The target is an RHS repeat protein from Sphingomonadaceae, possibly a single domain of it.

Target sequence: MTDYEYASSHGGVTRVRGPAVGGVRPETRYSYGQYYAWTRAGSGSSFVRAATPVWLLSSERTCISSAMTSSGCAGGAADQVVTNYQYEAGNASRGSNLLLLGTAVTARNASGQTETLRTCYAYDDQGRRISETSPRANLSSCPS

Starting nanobody, numbered sequentially along the chain: EVQLVESGGGLVQAGGSLRLSCVASGITLSDRLMAWYRQPPGNERDWVATIIRGFTFYADSVKGRFTVSRDNAKNTLYLQMNSLEPEDTATYYCWDDKLGIWGQGTLVTVSS

In silico complex, binder last:
């Protein structure tokens, strides 16, 4: 049996648990943030922050083979996969439609080192996704 | 409706190879954490391998012999199994982490 839990504040799934495997239920936990679009202010070149935020998935954590606990995976960092989501940021000088710019997956690689691999997306002027990079370790963030 | 359908199981002699497939419908696999599990006859289901983006993970018992991969164009997850041993005999299941769902499984029997 698979069980689902949801945030009362925004309705997004927060936890998915599969059937037990060797006494351990495979589990992912989802975290959300509030993000604000930035839209053009009148006829000028400046932008204003939207009055109402949007709840968007900000991160998720999965344990490969150990149990999920309140402090993380019981198997520690070697058993943990964390995905972080990066959205367009805005300010008074730059708009944002909250497009997903990329994801960053952090996990222990085959050499035992913690590594972050990023996949970045590009969009056309209609907001359609037109490209996706291969996962790369040499980026600290995805470009706007 | 979302479905995961495993195939490629069968009878193989020890030392042989098989490639299992898991075809997904109703979802796109390209960004997802996907895994293979197996259930030996009369035993509990065990974790085998996991893939997420550029990372792969393997149980110690299969490391070096099995390779998990994915073909995004075919929306298919693969498990290449080499140097098969009788202890690899099991029903193999694919798993989608986000939905928490299993396929129906495909039986692999390794004869000595």
């Amino acid at each position: 049996m698979t069980d689902y839990e949801y945030a009362s504040s925004h309705g997004g799934v927060t936890r998915v648990r599969g059937p037990a495997v060797g006494g351990v239920r495979p589990e992912t936990r989802y975290s959300y943030g509030q993000y604000y679009a930035w839209t053009r202010a009148g006829s000028g070149s400046s932008f204003v922050r939207a009055a109402t935020p949007v709840w968007l998935l900000s991160s998720e954590r999965t344990c490969i083979s150990s149990a999920m606990t309140s402090s993380g995976c019981a198997g520690g960092a070697a058993d943990q996969v964390v995905t972080n989501y990066q959205y367009e940021a805005g300010n008074a000088s730059r708009g944002s439609n909250l497009l997903l710019l990329g994801t960053a997956v952090t996990a222990r690689n085959a050499s035992g080192q913690t590594e972050t691999l990023r996949t970045c997306y590009a969009y056309d002027d209609q907001g359609r996704r037109i490209s996706e990079t291969s996962p790369r370790a040499n980026l600290s963030s995805c470009p706007s | 409706e979302v479905q995961l359908v495993e195939s490629g199981g069968g009878l193989v002699q020890a030392g042989g190879s098989l490639r299992l497939s898991c075809v997904a419908s109703g979802i796109t696999l390209s960004d997802r954490l996907m895994a293979w599990y197996r259930q030996p006859p009369g035993n509990e289901r065990d974790w085998v391998a996991t893939i997420i983006r550029g990372f792969t993970f393997y149980a110690d018992s299969v490391k070096g012999r099995f390779t998990v991969s994915r073909d995004n164009a075919k929306n298919t997850l693969y498990l290449q199994m080499n140097s098969l041993e009788p202890e690899d005999t099991a029903t193999y299941y694919c798993w989608d982490d986000k939905l928490g769902i299993w396929g129906q499984g495909t039986l692999v029997t390794v004869s000595s």

All structures here are models, and the effects on binding are computed estimates that no experiment has tested.

The first trial pairs Ile52→Asp with Phe55→Gly in the nanobody's CDR2. Ile52 rests against the target's Val81 and Val105, while Phe55 lies across Val105, Ala107, Glu115 and Leu117. The pair is worth a look, because it is predicted to impair binding severely. No reliable pose emerges. Putting a charge against valines and deleting an aromatic ring could each be costly, and the starting design remains the current lead.

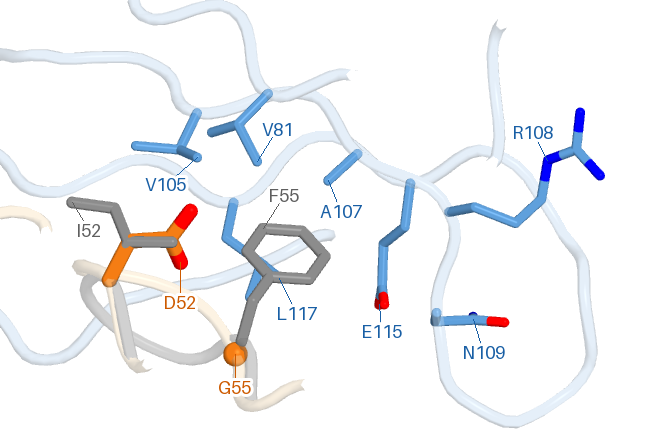
Ile52→Asp and Phe55→Gly laid onto the earlier pose near the target's Val81, Val105 and Leu117, with old side chains gray, new ones orange and target residues blue. Only one of the repeated predictions is pictured each time, with dashes for its possible hydrogen bonds; a bond that most other predictions lack is treated as absent in the text.

Consider Gly54→Pro in CDR2 with Trp95→Asp in CDR3. Gly54 only grazes the target's Leu117 and Pro135, whereas Trp95 covers Gly18, Pro19 and Pro26. Predicted binding worsens greatly, and both replacements are dropped. The model finds no convincing placement. Proline may strain the loop, or aspartate may be a poor partner for the proline rings.

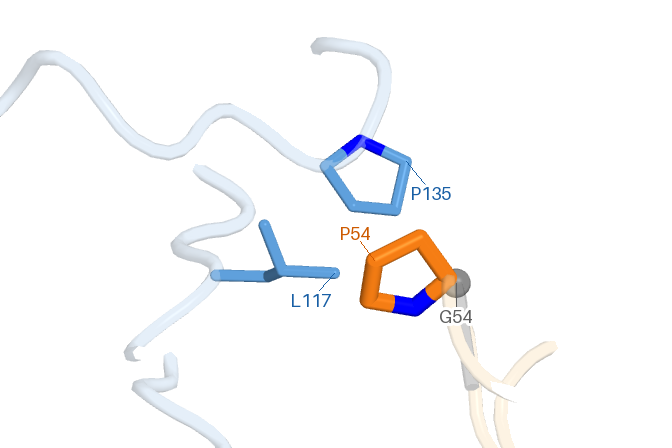
Gly54→Pro laid onto the earlier pose, beside the target's Leu117 and Pro135.

Next comes Phe55→Trp alone, enlarging the ring that lies over the target's Val105, Ala107 and Leu117. Binding-wise, the variant is predicted to be badly impaired, so Phe55 stays. With no dependable pose to inspect, I can only infer that this site is particular about shape as well as hydrophobicity.

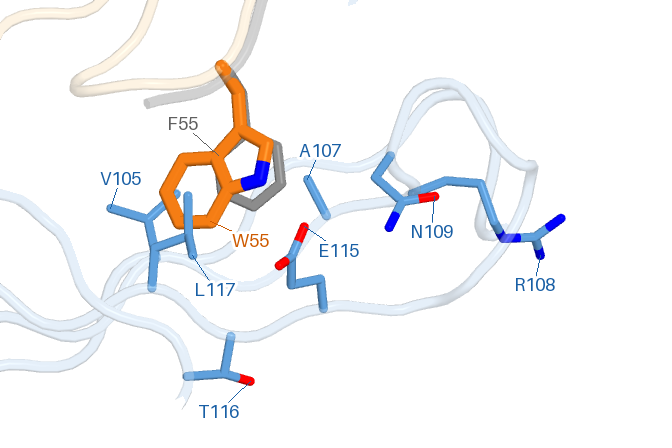
Phe55→Trp laid onto the earlier pose, near the target's Val105, Ala107, Glu115 and Leu117.

Phe55→Val with Trp95→Phe shrinks two aromatics, the first facing the target's Val105 and Leu117, the second Pro19 and Pro26. Together they strongly disfavor modeled binding and are set aside. The pose is again uncertain. Both residues stay nonpolar, so lost surface is a plausible cause, though either could be responsible.

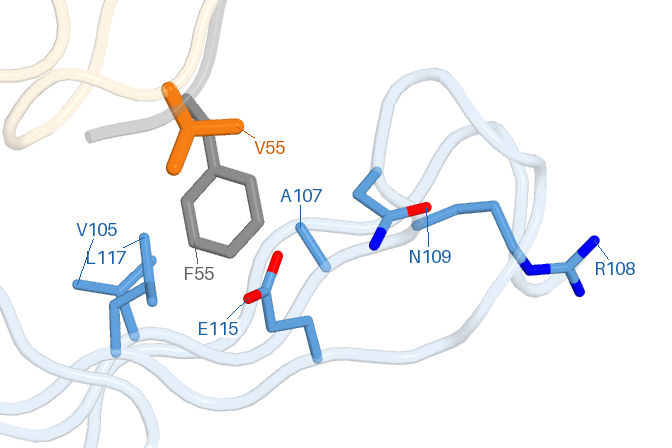
Phe55→Val laid onto the earlier pose, near the target's Val105, Ala107 and Leu117.

Leu99→Gln changes a CDR3 residue that makes a backbone hydrogen bond to the target's Tyr4. It is worth a look, because it hardly moves predicted binding, and the current lead stands. Gln99 makes the same bond, which probably explains why the side chain matters little.

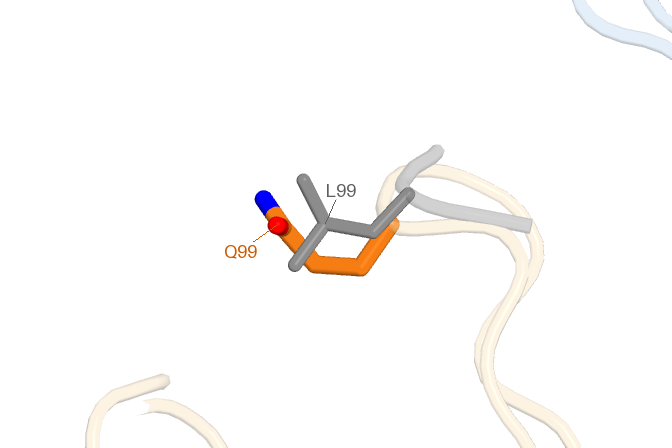
Leu99→Gln, with no target residue close enough to be drawn.

Now consider Phe57→Val in CDR2, where the ring sits against the target's Ile64 and Val81. Modeled binding becomes much worse, and Phe57 is retained. The complex no longer settles into a credible pose, perhaps because valine is too short to reach those two side chains.

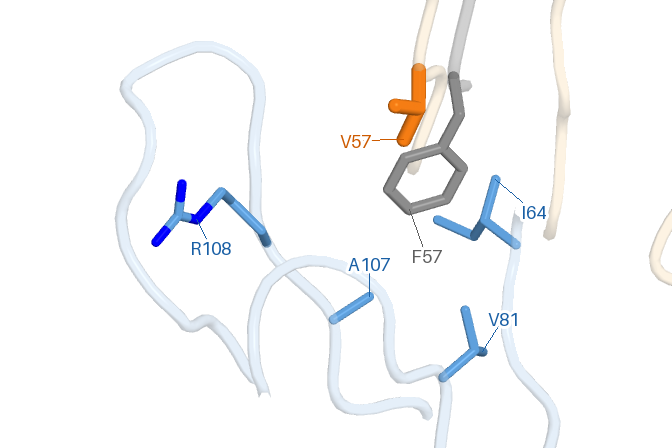
Phe57→Val near the target's Ile64 and Val81.

Arg53→Leu replaces a well-connected CDR2 residue. The arginine touches the target's Val105, Thr119 and Pro135, hydrogen-bonds to Tyr121 and forms a salt bridge with Glu132. Binding-wise, the variant is predicted to be improved, and it becomes the current lead. Leu53 gives up the polar links and nestles among Val105, Leu117 and Pro135. These nonpolar neighbors probably suit leucine better, since a salt bridge must repay the cost of stripping water from both charges. Elsewhere, the binder's Leu33 gains the target's Val81, its Ile52 loses Val105, and its Asp97 no longer sits near the like-charged Glu60.

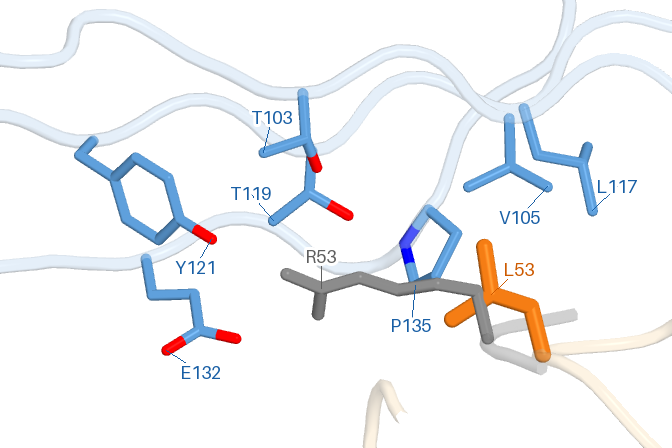
Arg53→Leu among the target's Val105, Leu117, Tyr121, Glu132 and Pro135.

Leu33→Thr shortens a CDR1 side chain that touches the target's Thr62 and Val81. The replacement heavily disfavors predicted binding and is not kept. Thr33 makes no lasting contact, and the binder's Trp47 and Thr50 lose the target's Ser65 and Ile64, respectively. Leucine's reach seems to help seat this whole face.

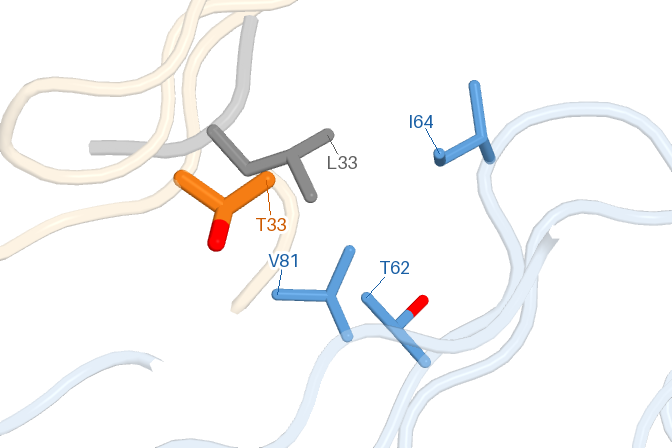
Leu33→Thr near the target's Thr62, Ile64 and Val81.

The next trial combines Phe55→Thr with Gly100→Phe in CDR3. In the current lead, Phe55 also reaches the target's Arg108 and Asn109, and the backbone of Gly100 hydrogen-bonds to the target's Thr2. This pair merits a look, because it sharply impairs computed binding, and neither replacement survives. No trustworthy pose results. Earlier trials make me suspect position 55, but Phe100 is not tested separately.

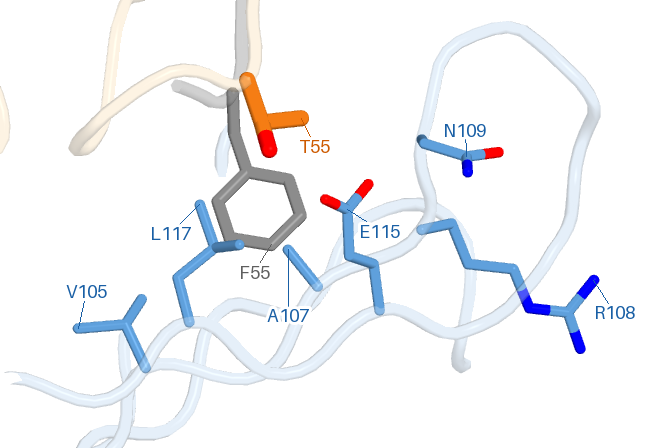
Phe55→Thr near the target's Val105, Ala107, Arg108, Asn109 and Leu117.

Take Phe57→Gln, which exchanges the ring against the target's Ile64 and Val81 for an amide. Predicted binding deteriorates greatly, leaving the current lead in place. The model cannot position this variant with confidence. Glutamine is longer than valine but polar, so the site probably needs both reach and nonpolar surface.

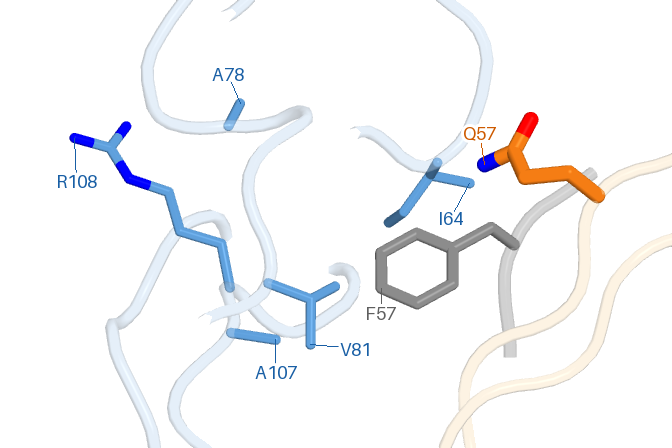
Phe57→Gln near the target's Ile64, Ala78 and Val81.

Thr50→Trp enlarges a small CDR2 residue that leans on the target's Ile64. In binding terms, the variant is predicted to be impaired, and Thr50 stays. Trp50 still touches only Ile64, while the binder's Ile52 regains Val105 and its Gly100 loses the bond to Thr2. The added bulk finds no new partner and may nudge the binder out of position.

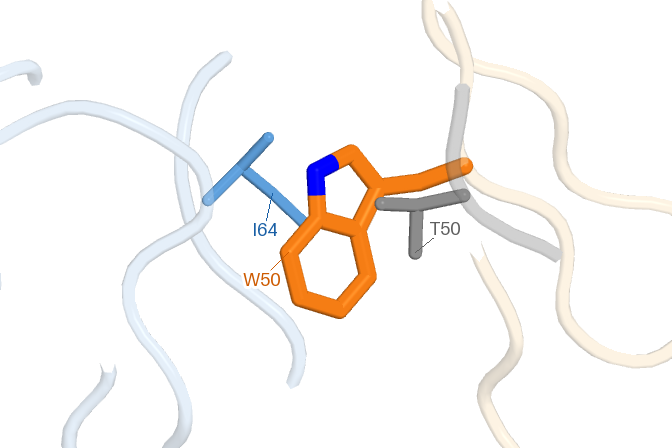
Thr50→Trp beside the target's Ile64.

Phe55→Met puts a flexible chain in place of the ring spanning the target's Val105, Ala107, Arg108, Asn109, Glu115 and Leu117. It strongly disfavors modeled binding and is discarded. Met55 keeps only Val105, Ala107 and Leu117, and the binder's Leu33, Thr50 and Ile52 each lose a contact. Since tryptophan also fares badly alone, phenylalanine's particular size and flat shape seem to matter.

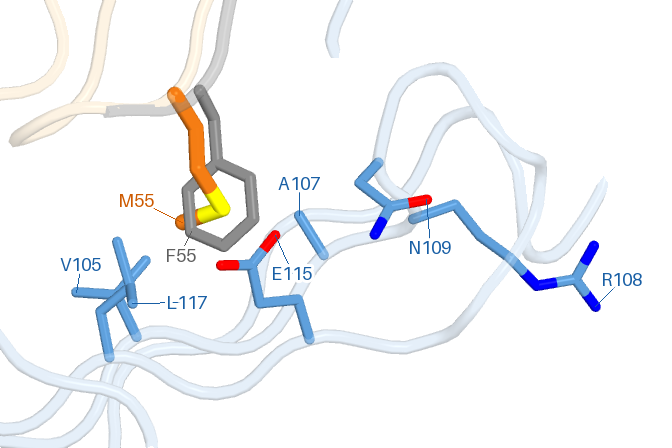
Phe55→Met near the target's Val105, Ala107, Glu115 and Leu117.

Met34→Val in CDR1 comes together with Asp97→Asn in CDR3. Met34 has no persistent contact with the target, while Asp97 hydrogen-bonds to its Thr28 and Thr62. The combination deserves a look, because it improves predicted binding, and both replacements enter the current lead. Val34 likewise stays off the target, Asn97 keeps only the Thr28 bond, and Gly100 loses its bond to Thr2. The contacts do not explain the gain. A neutral amide may be cheaper to bury, or valine may alter the nanobody's internal packing, but neither is isolated.

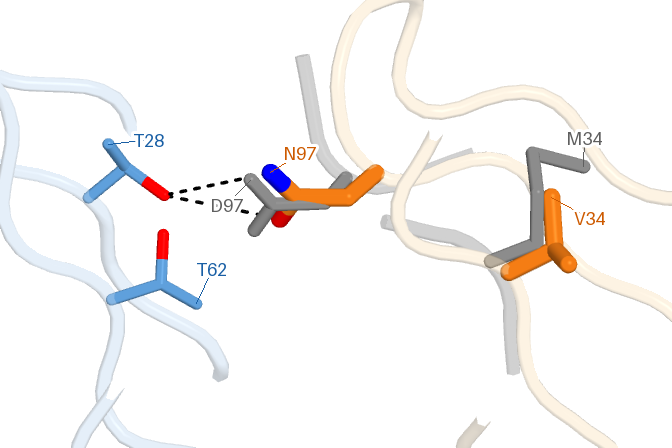
Met34→Val and Asp97→Asn, with the target's Thr28 and Thr62.

Consider next Gly54→Arg with Phe57→Met. Gly54 just brushes the target's Leu117, and Phe57 contacts Ile64 and Val81. Computed binding stays about the same, so the pair is not adopted. Arg54 lies against Leu117 and forms a salt bridge with Glu115, while Met57 preserves both of the ring's contacts. A long nonpolar chain appears acceptable at 57, although a gain from one replacement could mask a loss from the other.

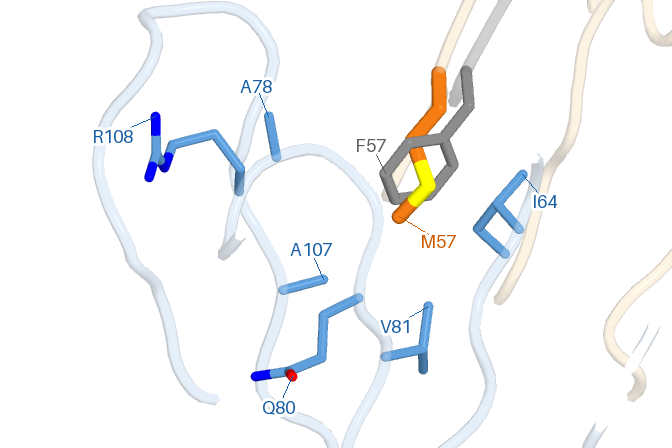
Phe57→Met near the target's Ile64, Ala78 and Val81.

Ile52→Val and Phe57→Tyr change two residues that share the target's Val81, with Phe57 also touching Ile64. Binding-wise, the variant is predicted to be impaired, and the current lead holds. Val52 keeps Val81, but Tyr57 loses it and hydrogen-bonds to the backbone of the target's Arg108. The binder's Thr50 also loses Ile64. Thinner nonpolar packing may outweigh the hydrogen bonds gained here and in CDR3, though I cannot assign the loss to either replacement.

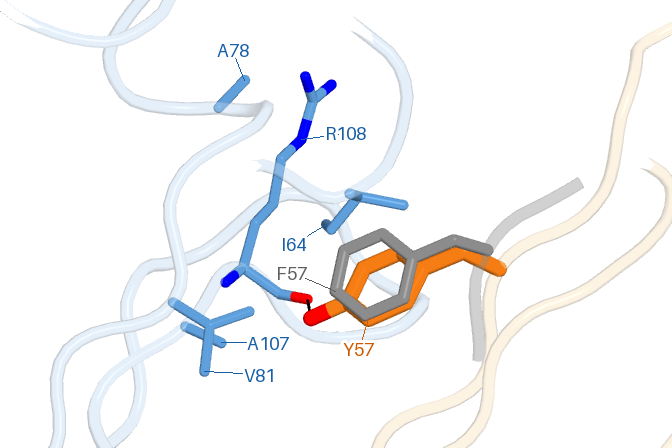
Phe57→Tyr near the target's Ile64, Val81 and Arg108.

Phe57→Trp alone places a larger ring at the same contact with the target's Ile64 and Val81. Its predicted influence on binding is roughly neutral, and Phe57 remains. Trp57 keeps both contacts, adds Ala107 and hydrogen-bonds to the backbone of Ala78. There seems to be room here, but the extra contacts bring no evident benefit.

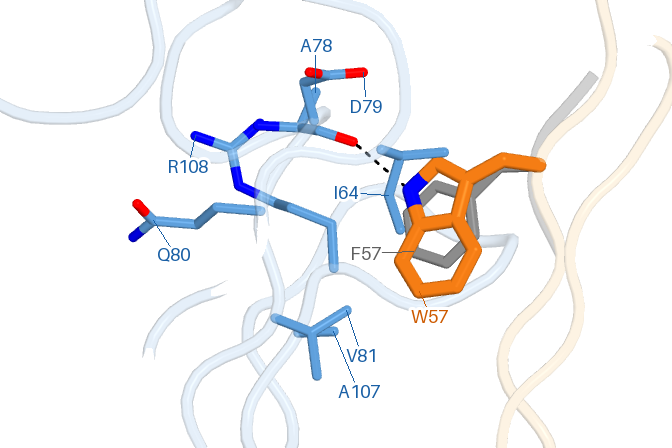
Phe57→Trp near the target's Ile64, Ala78, Val81 and Ala107.

Gly100→Leu adds a side chain at a CDR3 position that now has no stable contact with the target. It is worth a look, because it improves predicted binding, and it joins the current lead. Leu100 settles against the target's Gly18 and Pro26, and the framework's Arg45 and Trp102 pick up Val21. Covering this nonpolar patch probably outweighs the loss of two contacts, from the binder's Leu33 to Thr62 and from its Phe57 to Val81.

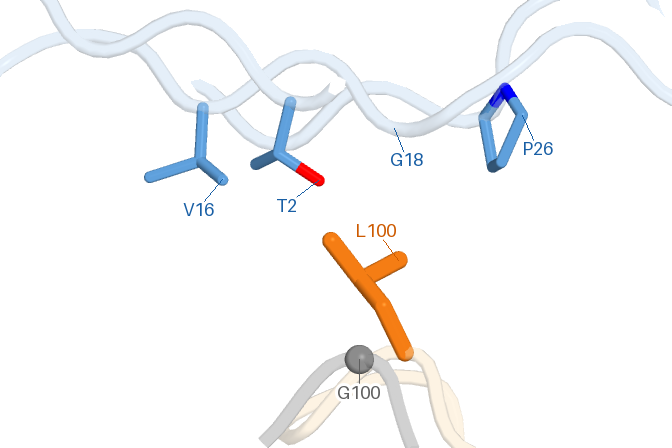
Gly100→Leu near the target's Val16, Gly18 and Pro26.

The best design overall carries Met34→Val, Arg53→Leu, Asp97→Asn and Gly100→Leu. Its interface is modeled with confidence, and its predicted binding is far better than that of the starting design.

Final sequence: EVQLVESGGGLVQAGGSLRLSCVASGITLSDRLVAWYRQPPGNERDWVATIILGFTFYADSVKGRFTVSRDNAKNTLYLQMNSLEPEDTATYYCWDNKLLIWGQGTLVTVSS

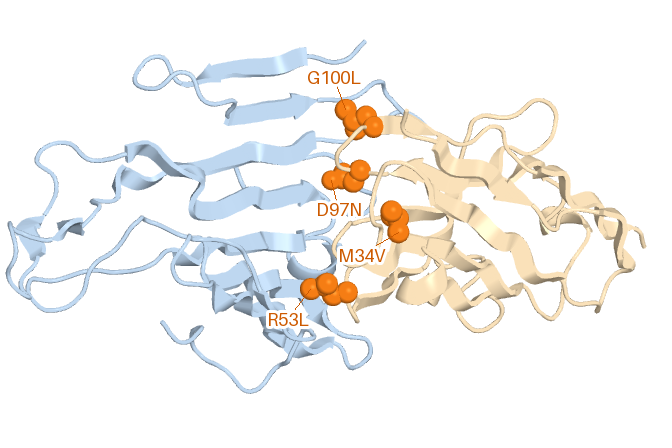
The final complex, with the target pale blue, the binder pale orange and the side chains that differ from the start as orange spheres.

The predictions favor well-fitted nonpolar side chains on three patches of this target. On the strand surface around Val105, Ala107 and Leu117, they favor the binder's Phe55, with Ile52 alongside and leucine over arginine at 53. Around the target's Ile64 and Val81, they favor a large hydrophobic residue at 57, Leu33 and a compact Thr50, with the framework's Trp47 nearby. At the target's Gly18, Val21 and Pro26, they favor Leu100, accompanied by Trp95 and the framework's Tyr37 and Trp102. Val34 and Asn97 are supported only as a pair, and position 99 tolerates glutamine.

The models argue against replacing Phe55, putting valine or glutamine at 57, shortening Leu33 to threonine or enlarging Thr50 to tryptophan. Added salt bridges and hydrogen bonds bring no clear predicted gain in these trials, so close nonpolar fit is the better guide.